# Side-chain choices in an antibody against an actinomycete glutathione S-transferase

A protein surface with mixed charges and few large hydrophobic groups poses a difficult problem for a binder, because polar groups must give up water when they are covered and need suitable partners in return. The site considered here, on a glutathione S-transferase from Actinomycetes, was of this kind. It presented acidic and basic side chains among small residues, spread over helices, strands and loops.

The target sequence, which may be a single domain of the protein, was: MSPHRLFHLVPEAGWRGTGEAYAPDSLRTEGFVHLSTAAQVAGTAGRFFADVDDLLVLHVEVPTDDPHLRWEPAEGPRGTDDFPHYHRALPRHYVVATSRWRSGADRLGRES

The starting binder was an antibody Fv with these variable domains: VH: QVQLQESGPGLVKPSETLSLTCTVSGFSISFNYKHWVRQAPGKGLEWLGVIFRGGKTAYNTPFTSRLTISVDTSKNQFSLKLSSVTAADTAVYYCARLFMGALDHWGQGTLVTVSS VL: EIVLTQSPDFQSVTPKEKVTITCRASQSVRDNLHWYQQKPDQSPKLLIKHASTLESGIPSRFSGSGSGTDFTLTINSLEAEDAATYYCQQTRSFPFTFGQGTKLEIK

Computed backbone of the complex, before any changes:
Amino acid sequence: MSPHRLFHLVPEAGWRGTGEAYAPDSLRTEGFVHLSTAAQVAGTAGRFFADVDDLLVLHVEVPTDDPHLRWEPAEGPRGTDDFPHYHRALPRHYVVATSRWRSGADRLGRES
Amino acid sequence: QVQLQESGPGLVKPSETLSLTCTVSGFSISFNYKHWVRQAPGKGLEWLGVIFRGGKTAYNTPFTSRLTISVDTSKNQFSLKLSSVTAADTAVYYCARLFMGALDHWGQGTLVTVSS
Amino acid sequence: EIVLTQSPDFQSVTPKEKVTITCRASQSVRDNLHWYQQKPDQSPKLLIKHASTLESGIPSRFSGSGSGTDFTLTINSLEAEDAATYYCQQTRSFPFTFGQGTKLEIK
Repeated sequence: MSPHRLFHLVPEAGWRGTGEAYAPDSLRTEGFVHLSTAAQVAGTAGRFFADVDDLLVLHVEVPTDDPHLRWEPAEGPRGTDDFPHYHRALPRHYVVATSRWRSGADRLGRES
Repeated sequence: QVQLQESGPGLVKPSETLSLTCTVSGFSISFNYKHWVRQAPGKGLEWLGVIFRGGKTAYNTPFTSRLTISVDTSKNQFSLKLSSVTAADTAVYYCARLFMGALDHWGQGTLVTVSS
Repeated sequence: EIVLTQSPDFQSVTPKEKVTITCRASQSVRDNLHWYQQKPDQSPKLLIKHASTLESGIPSRFSGSGSGTDFTLTINSLEAEDAATYYCQQTRSFPFTFGQGTKLEIK
């Protein structure tokens, strides 16, 4: 069946590295890698990454039966929501593309 | 050495506010979901609520009007306030952290007695 | 709210016997179901996370199984120090809830 298409936000400097798996700080501090659905990614960027100029979006495909992908309740923009968390270092081959998030300059231009 | 320790008054008068603090060492509370659980004497565990890393909370239904959980990241502490207490609120109160989706470390617990 | 119902409420058991405790959820919690042990006058201790993953430092005589709504904690050869109350907990949705507890005593 089709894998889950999910997203991960990371400052460009934090995506550097080689090896078979990606282990951001959240894996050590919270026990998982934060992921977002397409509907969630903009809210996450605005809540946690508004000040980051070089923000990358990793496009992640997770197999539907991967036992380390768990949907867990967490803080969302309109109350609690279910977020995808990956409970291991993320295999780098799950990252199928990268793109750049829009700059914080656009957001500053919209503040009143 | 992850450690959590509850502190606060052990005796609270009815109708007043119960106030407890959880002091944490061995990790920064900025990154974890911070939970309170209680246990009335001889009874089971009752989840009270959580404060998320972004400051939002979720409370168990019976407590939504009386419970406030807050955090002081500069002191690595988080707190519980329960207003308008009665004898039914007499319990051991625990703080705990969520890690990898489960409550992996708990404080020692502190008994709070509600009595005139 | 997801209600967790444990069975039995109480069991008196001879050392070395196999003990099985069940937890039934009122709706699916997937594998977001955890087991805790609480000895008298102590804090709860995490035994098993995500239905079947044994926490570091927990003896291998403890095991967990199940998914969805039906979960089991097994102690394969009961030791005297296993006298305690056992709780299941779900973390699939808020409010998080515990089962009512199962007290094990040694005969």

Binder residues are marked HC for the heavy chain or LC for the light chain, and unmarked residues belong to the target. Numbering is sequential along each chain and follows no antibody scheme. All structures and binding outcomes were computational estimates, and none was measured.

In the starting model, the first and third HC loops lay against T29, E30 and G31 at the end of a target helix, while the second covered A74, E75 and T80. The LC touched P73 and T80 and formed salt bridges with R70 and D82. A script chose the edits, and each was made on and compared with the incumbent, the best design at that point.

## 1. HC F99M

The first edit replaced HC F99, whose ring in CDR-H3 rested against T29, E30 and G31, with methionine. The variant ranked worse, and the starting design remained the incumbent. Methionine reached the same three residues, and HC F31 and HC R53 added packing against E30 and H34, respectively. A flat, rigid ring may have suited this surface better than a flexible chain.

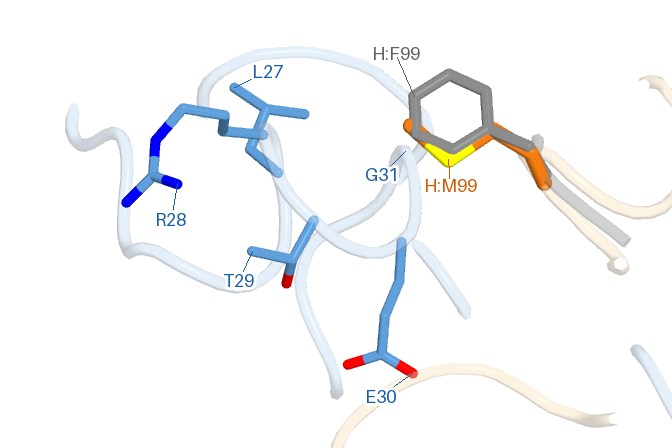
HC F99M beside target residues L27 to G31, with the old side chain in gray, the new one in orange and the target residues in blue. In every panel, a dashed line is a polar contact in that particular model; the text follows the consensus of the predictions, so the two can differ.

## 2. HC M100G

The neighbouring HC M100 made a backbone-to-backbone hydrogen bond with E30 and leaned on G31. With glycine in its place, the design ranked better and became the incumbent. The hydrogen bond survived without the G31 contact, while LC R30 gained a salt bridge to D82 and LC H50 a hydrogen bond to E72. The useful part of this residue was probably its backbone, and removing a long side chain may have let the Fv settle more comfortably.

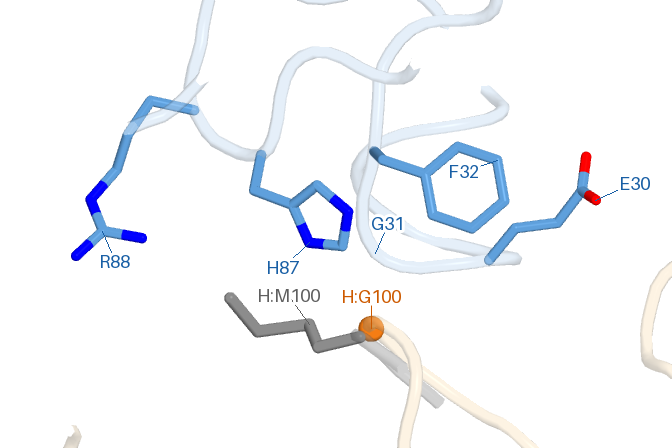
HC M100G with target residues E30, G31, F32, H87 and R88.

## 3. LC T53E

LC T53 in CDR-L2, which only grazed R70, was changed to glutamate. This edit ranked better and was carried forward. The new carboxylate formed salt bridges with both R70 and R88, and LC D31 packed against R70, although the two LC contacts gained in trial 2 disappeared. Glutamate plausibly supplied the reach and negative charge that threonine lacked beside the two arginines.

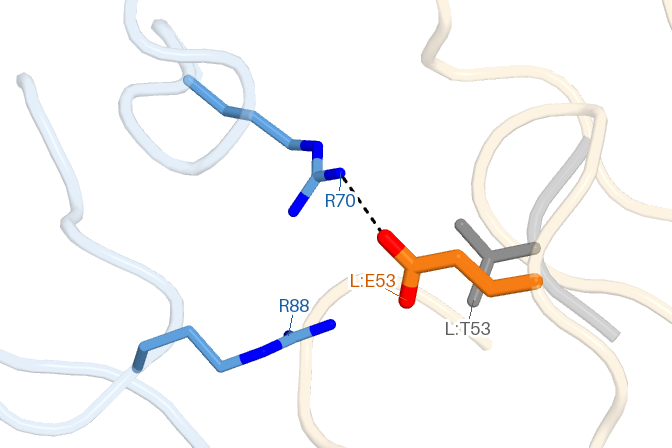
LC T53E with target residues R70 and R88.

## 4. LC N32Q

In CDR-L1, LC N32 made only marginal contact with R70, W71 and E72. Lengthening it to glutamine gave a design that ranked better and took over as the incumbent. LC Q32 lay against R70, and LC R92 gained a hydrogen bond to the backbone of W71. The extra methylene probably closed a small gap while keeping a neutral, polar tip suited to the charged surroundings.

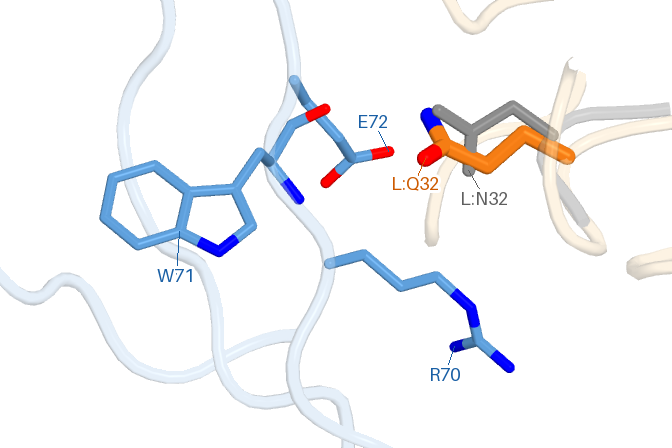
LC N32Q beside target residues R70, W71 and E72.

## 5. HC F52W

Tryptophan was tried in place of HC F52, the CDR-H2 residue covering A74, E75 and T80. It ranked worse and was discarded. The indole kept A74 and E75 but lost T80. Also lost were the hydrogen bonds from HC G54 to E75 and from HC K56 to G76, and the contact of LC Q32 with R70. The larger ring may have displaced its own loop from the target.

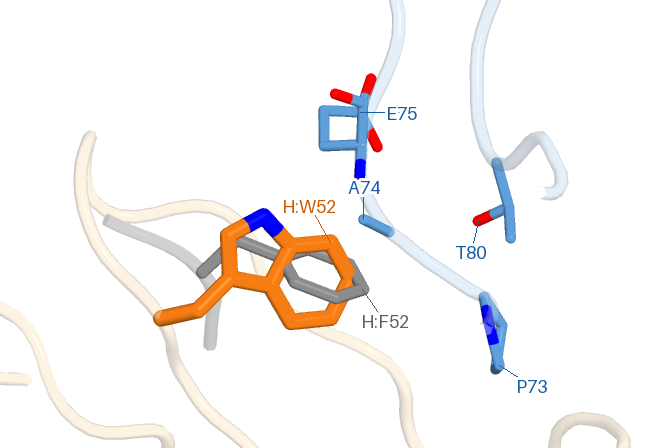
HC F52W with target residues P73, A74, E75 and T80.

## 6. HC G100M

This edit restored methionine at HC G100, which held E30 through its backbone alone. The reversion ranked worse, so glycine stayed. Methionine kept the hydrogen bond and touched G31 and H87. Elsewhere, HC Y33 met A74 and HC R53 paired with E30, two starting contacts absent from the incumbent, while LC Q32 left R70. As in trial 2, bulk here seemed to cost more than its contacts returned.

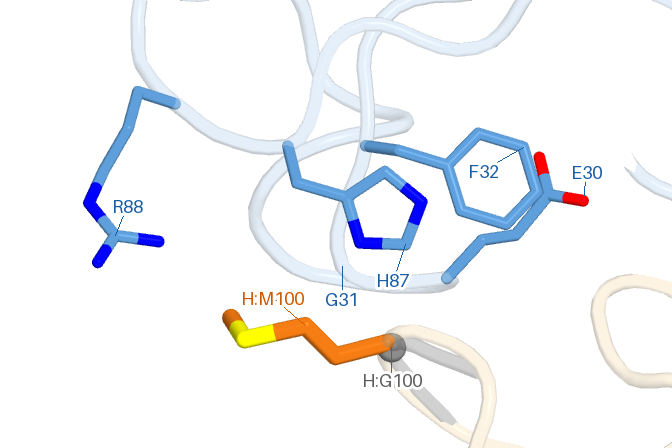
HC G100M near target residues E30, G31, F32, H87 and R88.

## 7. HC F99D

HC F99, which in the incumbent lay across R28, T29, E30 and G31, was changed to aspartate. The design ranked far worse and was rejected. Its placement on the target could not be predicted reliably, so no new contacts could be assigned. On chemical grounds, losing the ring and bringing a negative charge near E30 and the carbonyls at the helix end were both likely to be unfavorable.

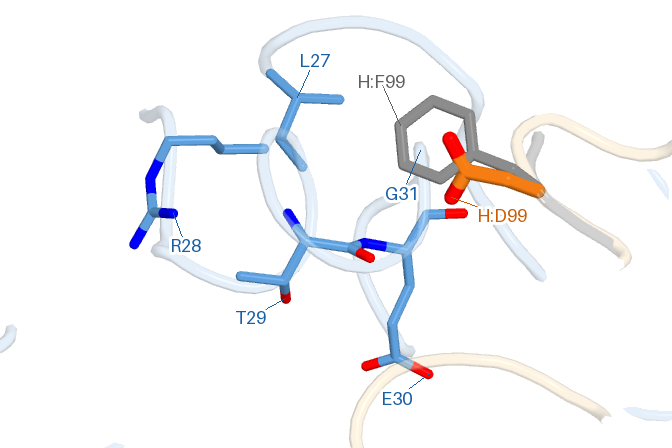
HC F99D, laid onto the incumbent's pose, with target residues L27 to G31.

## 8. HC F99H

Histidine was next substituted for HC F99 over the same stretch, R28 to G31. The ranking was essentially unchanged, and phenylalanine was retained. The imidazole packed against E30 and G31 and hydrogen-bonded to the backbone of R28. HC R53 paired with E30, while LC Q32 lost R70. Taken with methionine and aspartate, this suggested that an aromatic ring mattered more here than hydrophobicity alone.

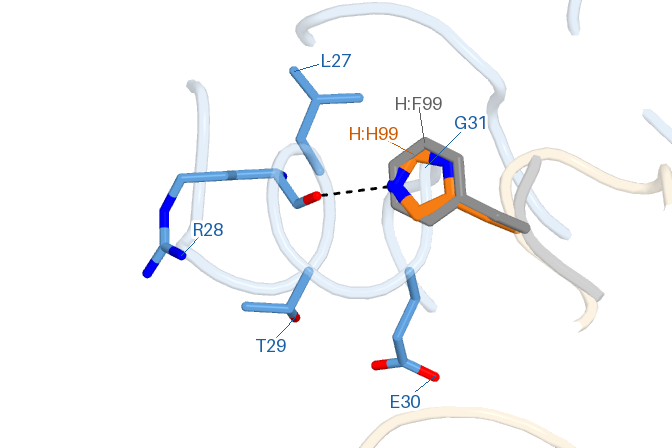
HC F99H alongside target residues L27 to G31.

## 9. HC F52L

Leucine replaced HC F52 at its contact with A74, E75 and T80. The variant ranked level with the incumbent and was not adopted. Leucine touched only A74 and E75, but HC Y33 reached A74, and HC R53 bonded to E30 and H34. This position apparently tolerated a smaller hydrophobic group more readily than the larger tryptophan, perhaps with some compensation from its neighbours.

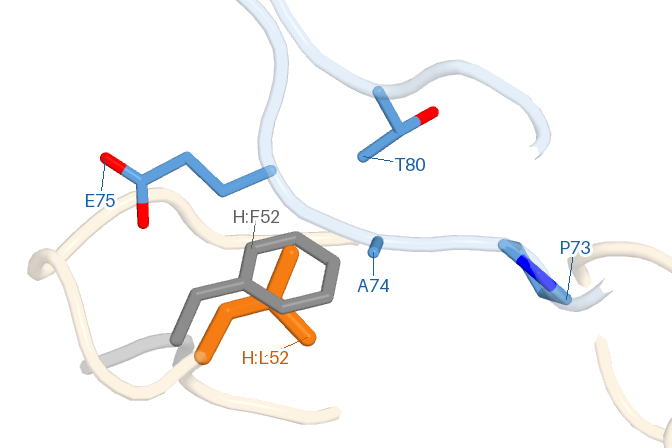
HC F52L beside target residues P73, A74, E75 and T80.

## 10. LC F94R

LC F94 in CDR-L3, which sat against P73 and T80, was changed to arginine. This design ranked far worse and was set aside. Arginine touched and hydrogen-bonded to T80 but no longer covered P73. HC R53 gained its E30 salt bridge, whereas both LC contacts acquired in trial 4 were lost. A long, charged side chain may have been costly to accommodate here, disturbing the LC's fit along the strand.

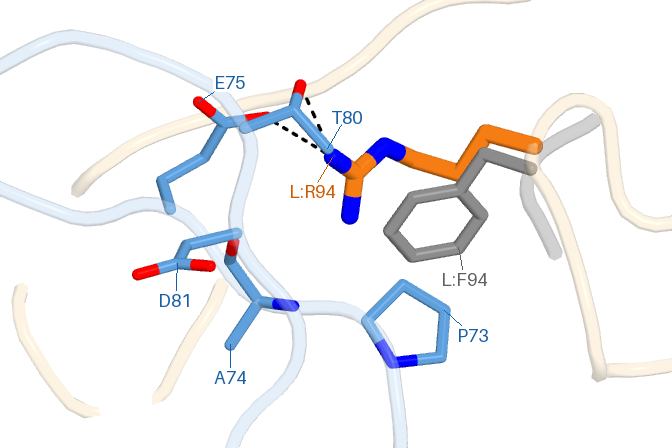
LC F94R with target residues P73, A74, E75, T80 and D81.

## 11. HC N32Q

HC N32 in CDR-H1, hydrogen-bonded to the backbone of T29, was extended to glutamine. The edit made no appreciable difference to the ranking and was not kept. Glutamine formed the same bond, and HC R53 paired with E30. Unlike its LC counterpart in trial 4, this asparagine already reached its partner, so extra length presumably offered little.

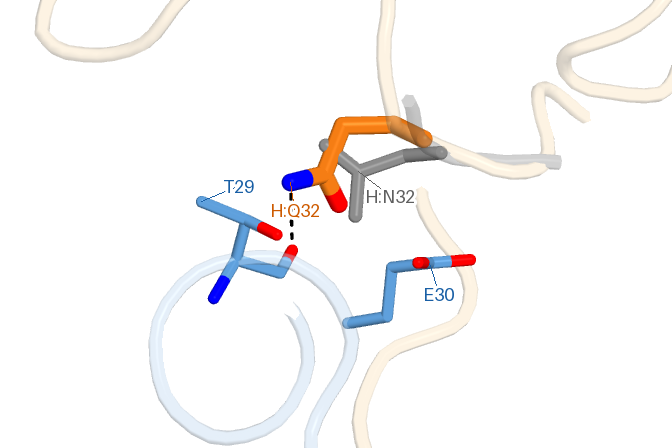
HC N32Q next to target residues T29 and E30.

## 12. LC H50Y

Tyrosine was introduced at LC H50, a CDR-L2 residue lying against R70. The result ranked worse, leaving histidine in place. Tyrosine retained R70, reached H87 and hydrogen-bonded to E72, while HC Y33 and HC R53 regained A74 and E30. However, LC Q32 lost R70 and LC R92 lost W71, which suggested that the larger ring made its contacts at the expense of the surrounding fit.

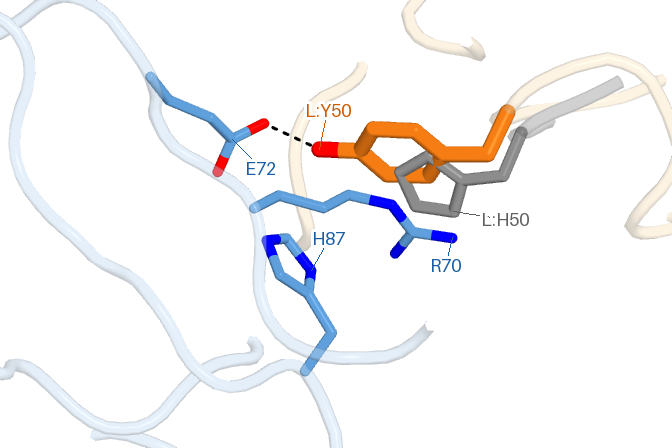
LC H50Y with target residues R70, E72 and H87.

## 13. LC F94N

LC F94, in contact with P73 and T80, was this time replaced by asparagine. The design ranked about the same, and the incumbent stood. Asparagine touched only P73, while HC F52 lost T80 and LC F96 lost P73. New polar contacts, from HC R53 to E30 and H34 and from the HC K56 backbone to E75, may have compensated. Arginine's penalty therefore probably reflected its length or charge more than the missing ring.

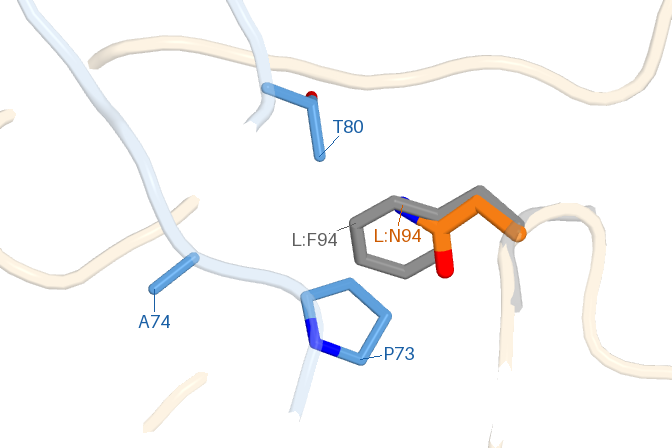
LC F94N near target residues P73, A74 and T80.

## 14. HC G54L

HC G54 in CDR-H2, whose backbone hydrogen-bonded to E75, was given a leucine side chain. The variant ranked neither better nor worse, and glycine remained. Leucine preserved the bond and reached R47 and F48. There was evidently room for it, but the contacts did not explain why the added packing brought no benefit.

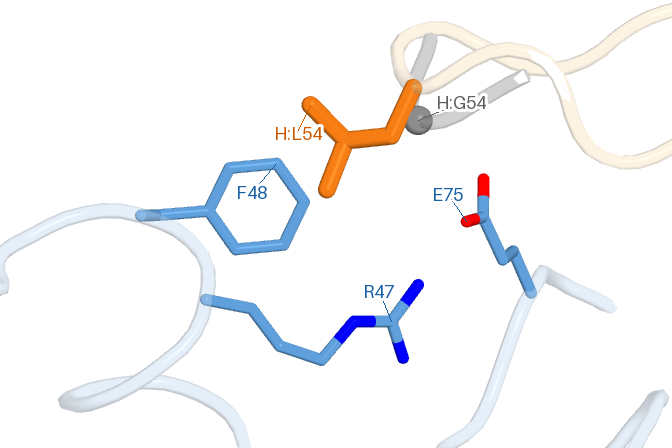
HC G54L with target residues R47, F48 and E75.

## 15. HC F31D

Aspartate replaced HC F31, a CDR-H1 residue that merely brushed E30 in the incumbent. The ranking held steady, and the edit was not carried forward. Aspartate rested against T29, HC Y33 met A74, and HC R53 paired with E30. In contrast to HC F99, this ring was probably peripheral enough for a carboxylate in its place to stay hydrated.

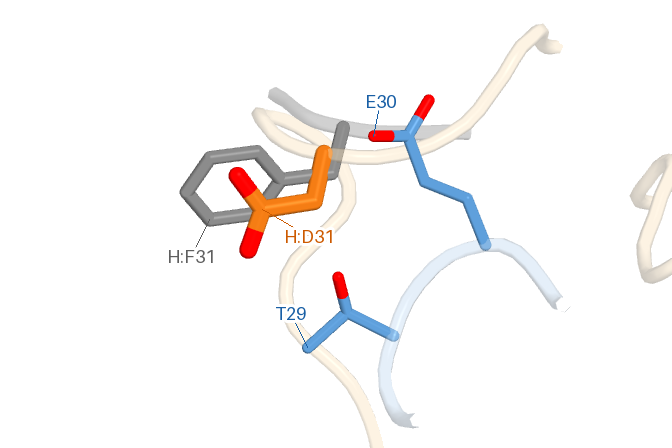
HC F31D beside target residues T29 and E30.

## 16. HC K56N

HC K56 in CDR-H2 lay along E75 and hydrogen-bonded to the backbone of G76. With asparagine there, the design ranked on a par with the incumbent, which was retained. The shorter residue gave up G76 but stayed against E75, bonding to it through both backbone and side chain. One polar arrangement seemed to substitute for another, with no clear need for positive charge.

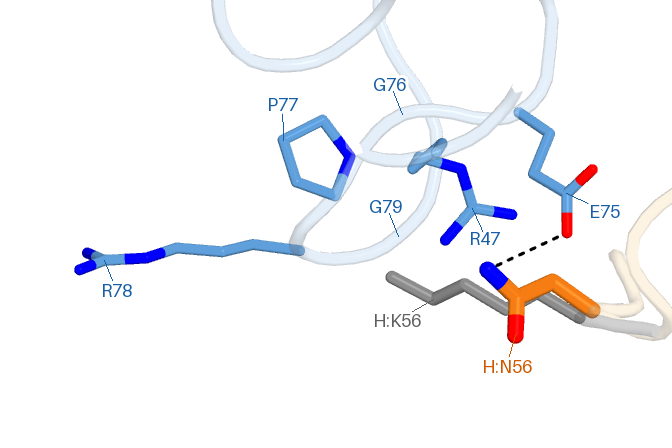
HC K56N with target residues R47 and E75 to G79.

## 17. HC G100A

A methyl group was added at HC G100, the backbone partner of E30, by changing it to alanine. The two designs ranked alike, and glycine was kept. Alanine preserved the hydrogen bond and touched G31 without reaching H87. The advantage over methionine thus probably came from small size rather than from a conformation available only to glycine.

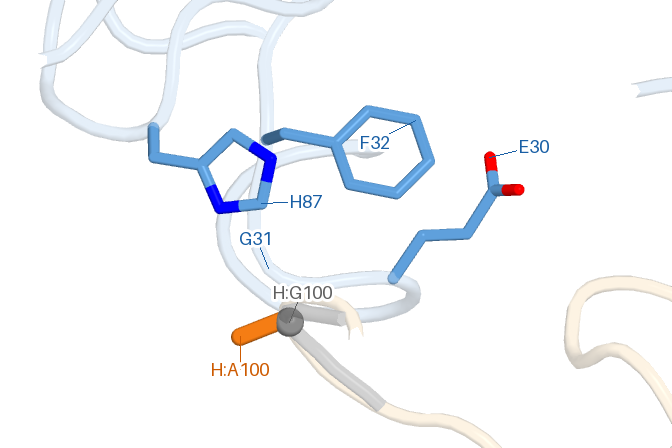
HC G100A beside target residues E30, G31, F32 and H87.

## 18. HC G100E

HC G100, with its main-chain bond to E30, was changed to glutamate. The variant ranked worse and was dropped. Glutamate kept that bond, packed against G31 and H87 and formed a salt bridge with R88, while HC R53 paired with E30. As with methionine, a long side chain appeared unfavorable here, and desolvating a carboxylate near E30 may have added to the cost.

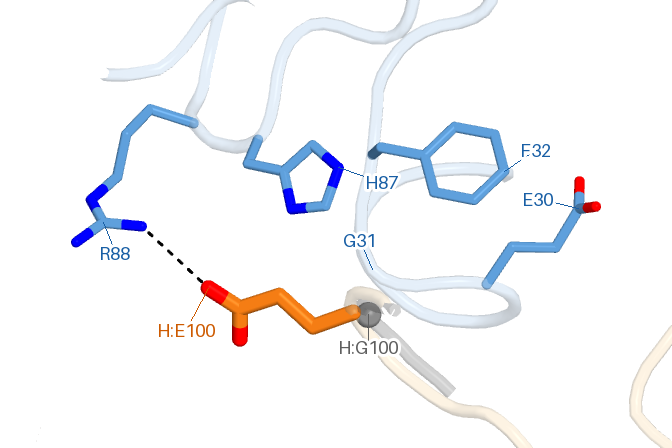
HC G100E with target residues E30, G31, F32, H87 and R88.

## The resulting design and the preferences of the site

The best design overall carried HC M100G + LC T53E + LC N32Q. It ranked far better than the starting Fv, and its interface was predicted with confidence.

Its sequences were: VH: QVQLQESGPGLVKPSETLSLTCTVSGFSISFNYKHWVRQAPGKGLEWLGVIFRGGKTAYNTPFTSRLTISVDTSKNQFSLKLSSVTAADTAVYYCARLFGGALDHWGQGTLVTVSS VL: EIVLTQSPDFQSVTPKEKVTITCRASQSVRDQLHWYQQKPDQSPKLLIKHASELESGIPSRFSGSGSGTDFTLTINSLEAEDAATYYCQQTRSFPFTFGQGTKLEIK

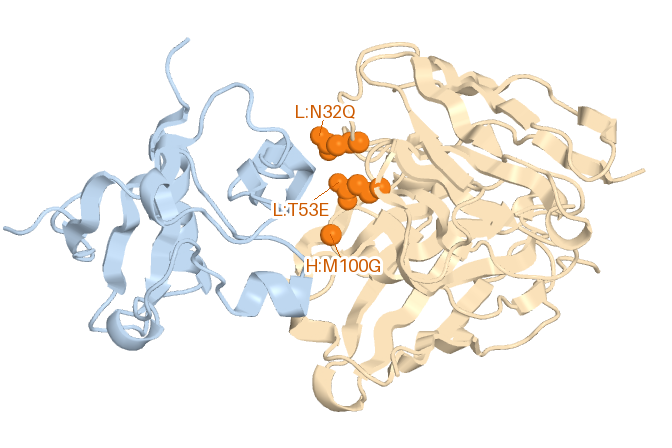
The whole final complex, with the target in pale blue, the binder in pale orange and the side chains that differ from the start as orange spheres.

At the target's helix end, the predictions favored an aromatic ring, phenylalanine or histidine, at HC 99. Beside it they favored glycine or alanine at HC 100, whose backbone bonded to E30. Either asparagine or glutamine at HC 32 served the backbone of T29.

Around R70, they favored glutamate at LC 53, which also reached R88, together with glutamine at LC 32 and histidine over tyrosine at LC 50. The salt bridges from LC D31 to R70 and from LC R92 to D82, and the contact of LC F96 with P73, were also part of the modelled interface, although no edit tested them. The patch around P73, A74 and E75 accepted phenylalanine or leucine at HC 52 and phenylalanine or asparagine at LC 94. HC 31, HC 54 and HC 56 each tolerated the one alternative tried.

The predictions disfavored aspartate at HC 99 and arginine at LC 94 most strongly. They also weighed against methionine at HC 99, long side chains at HC 100, and larger rings at HC 52 and LC 50. Added contacts alone did not ensure better predicted binding, which improved when bulk was removed beside G31 and when acidic or neutral polar side chains were extended toward R70.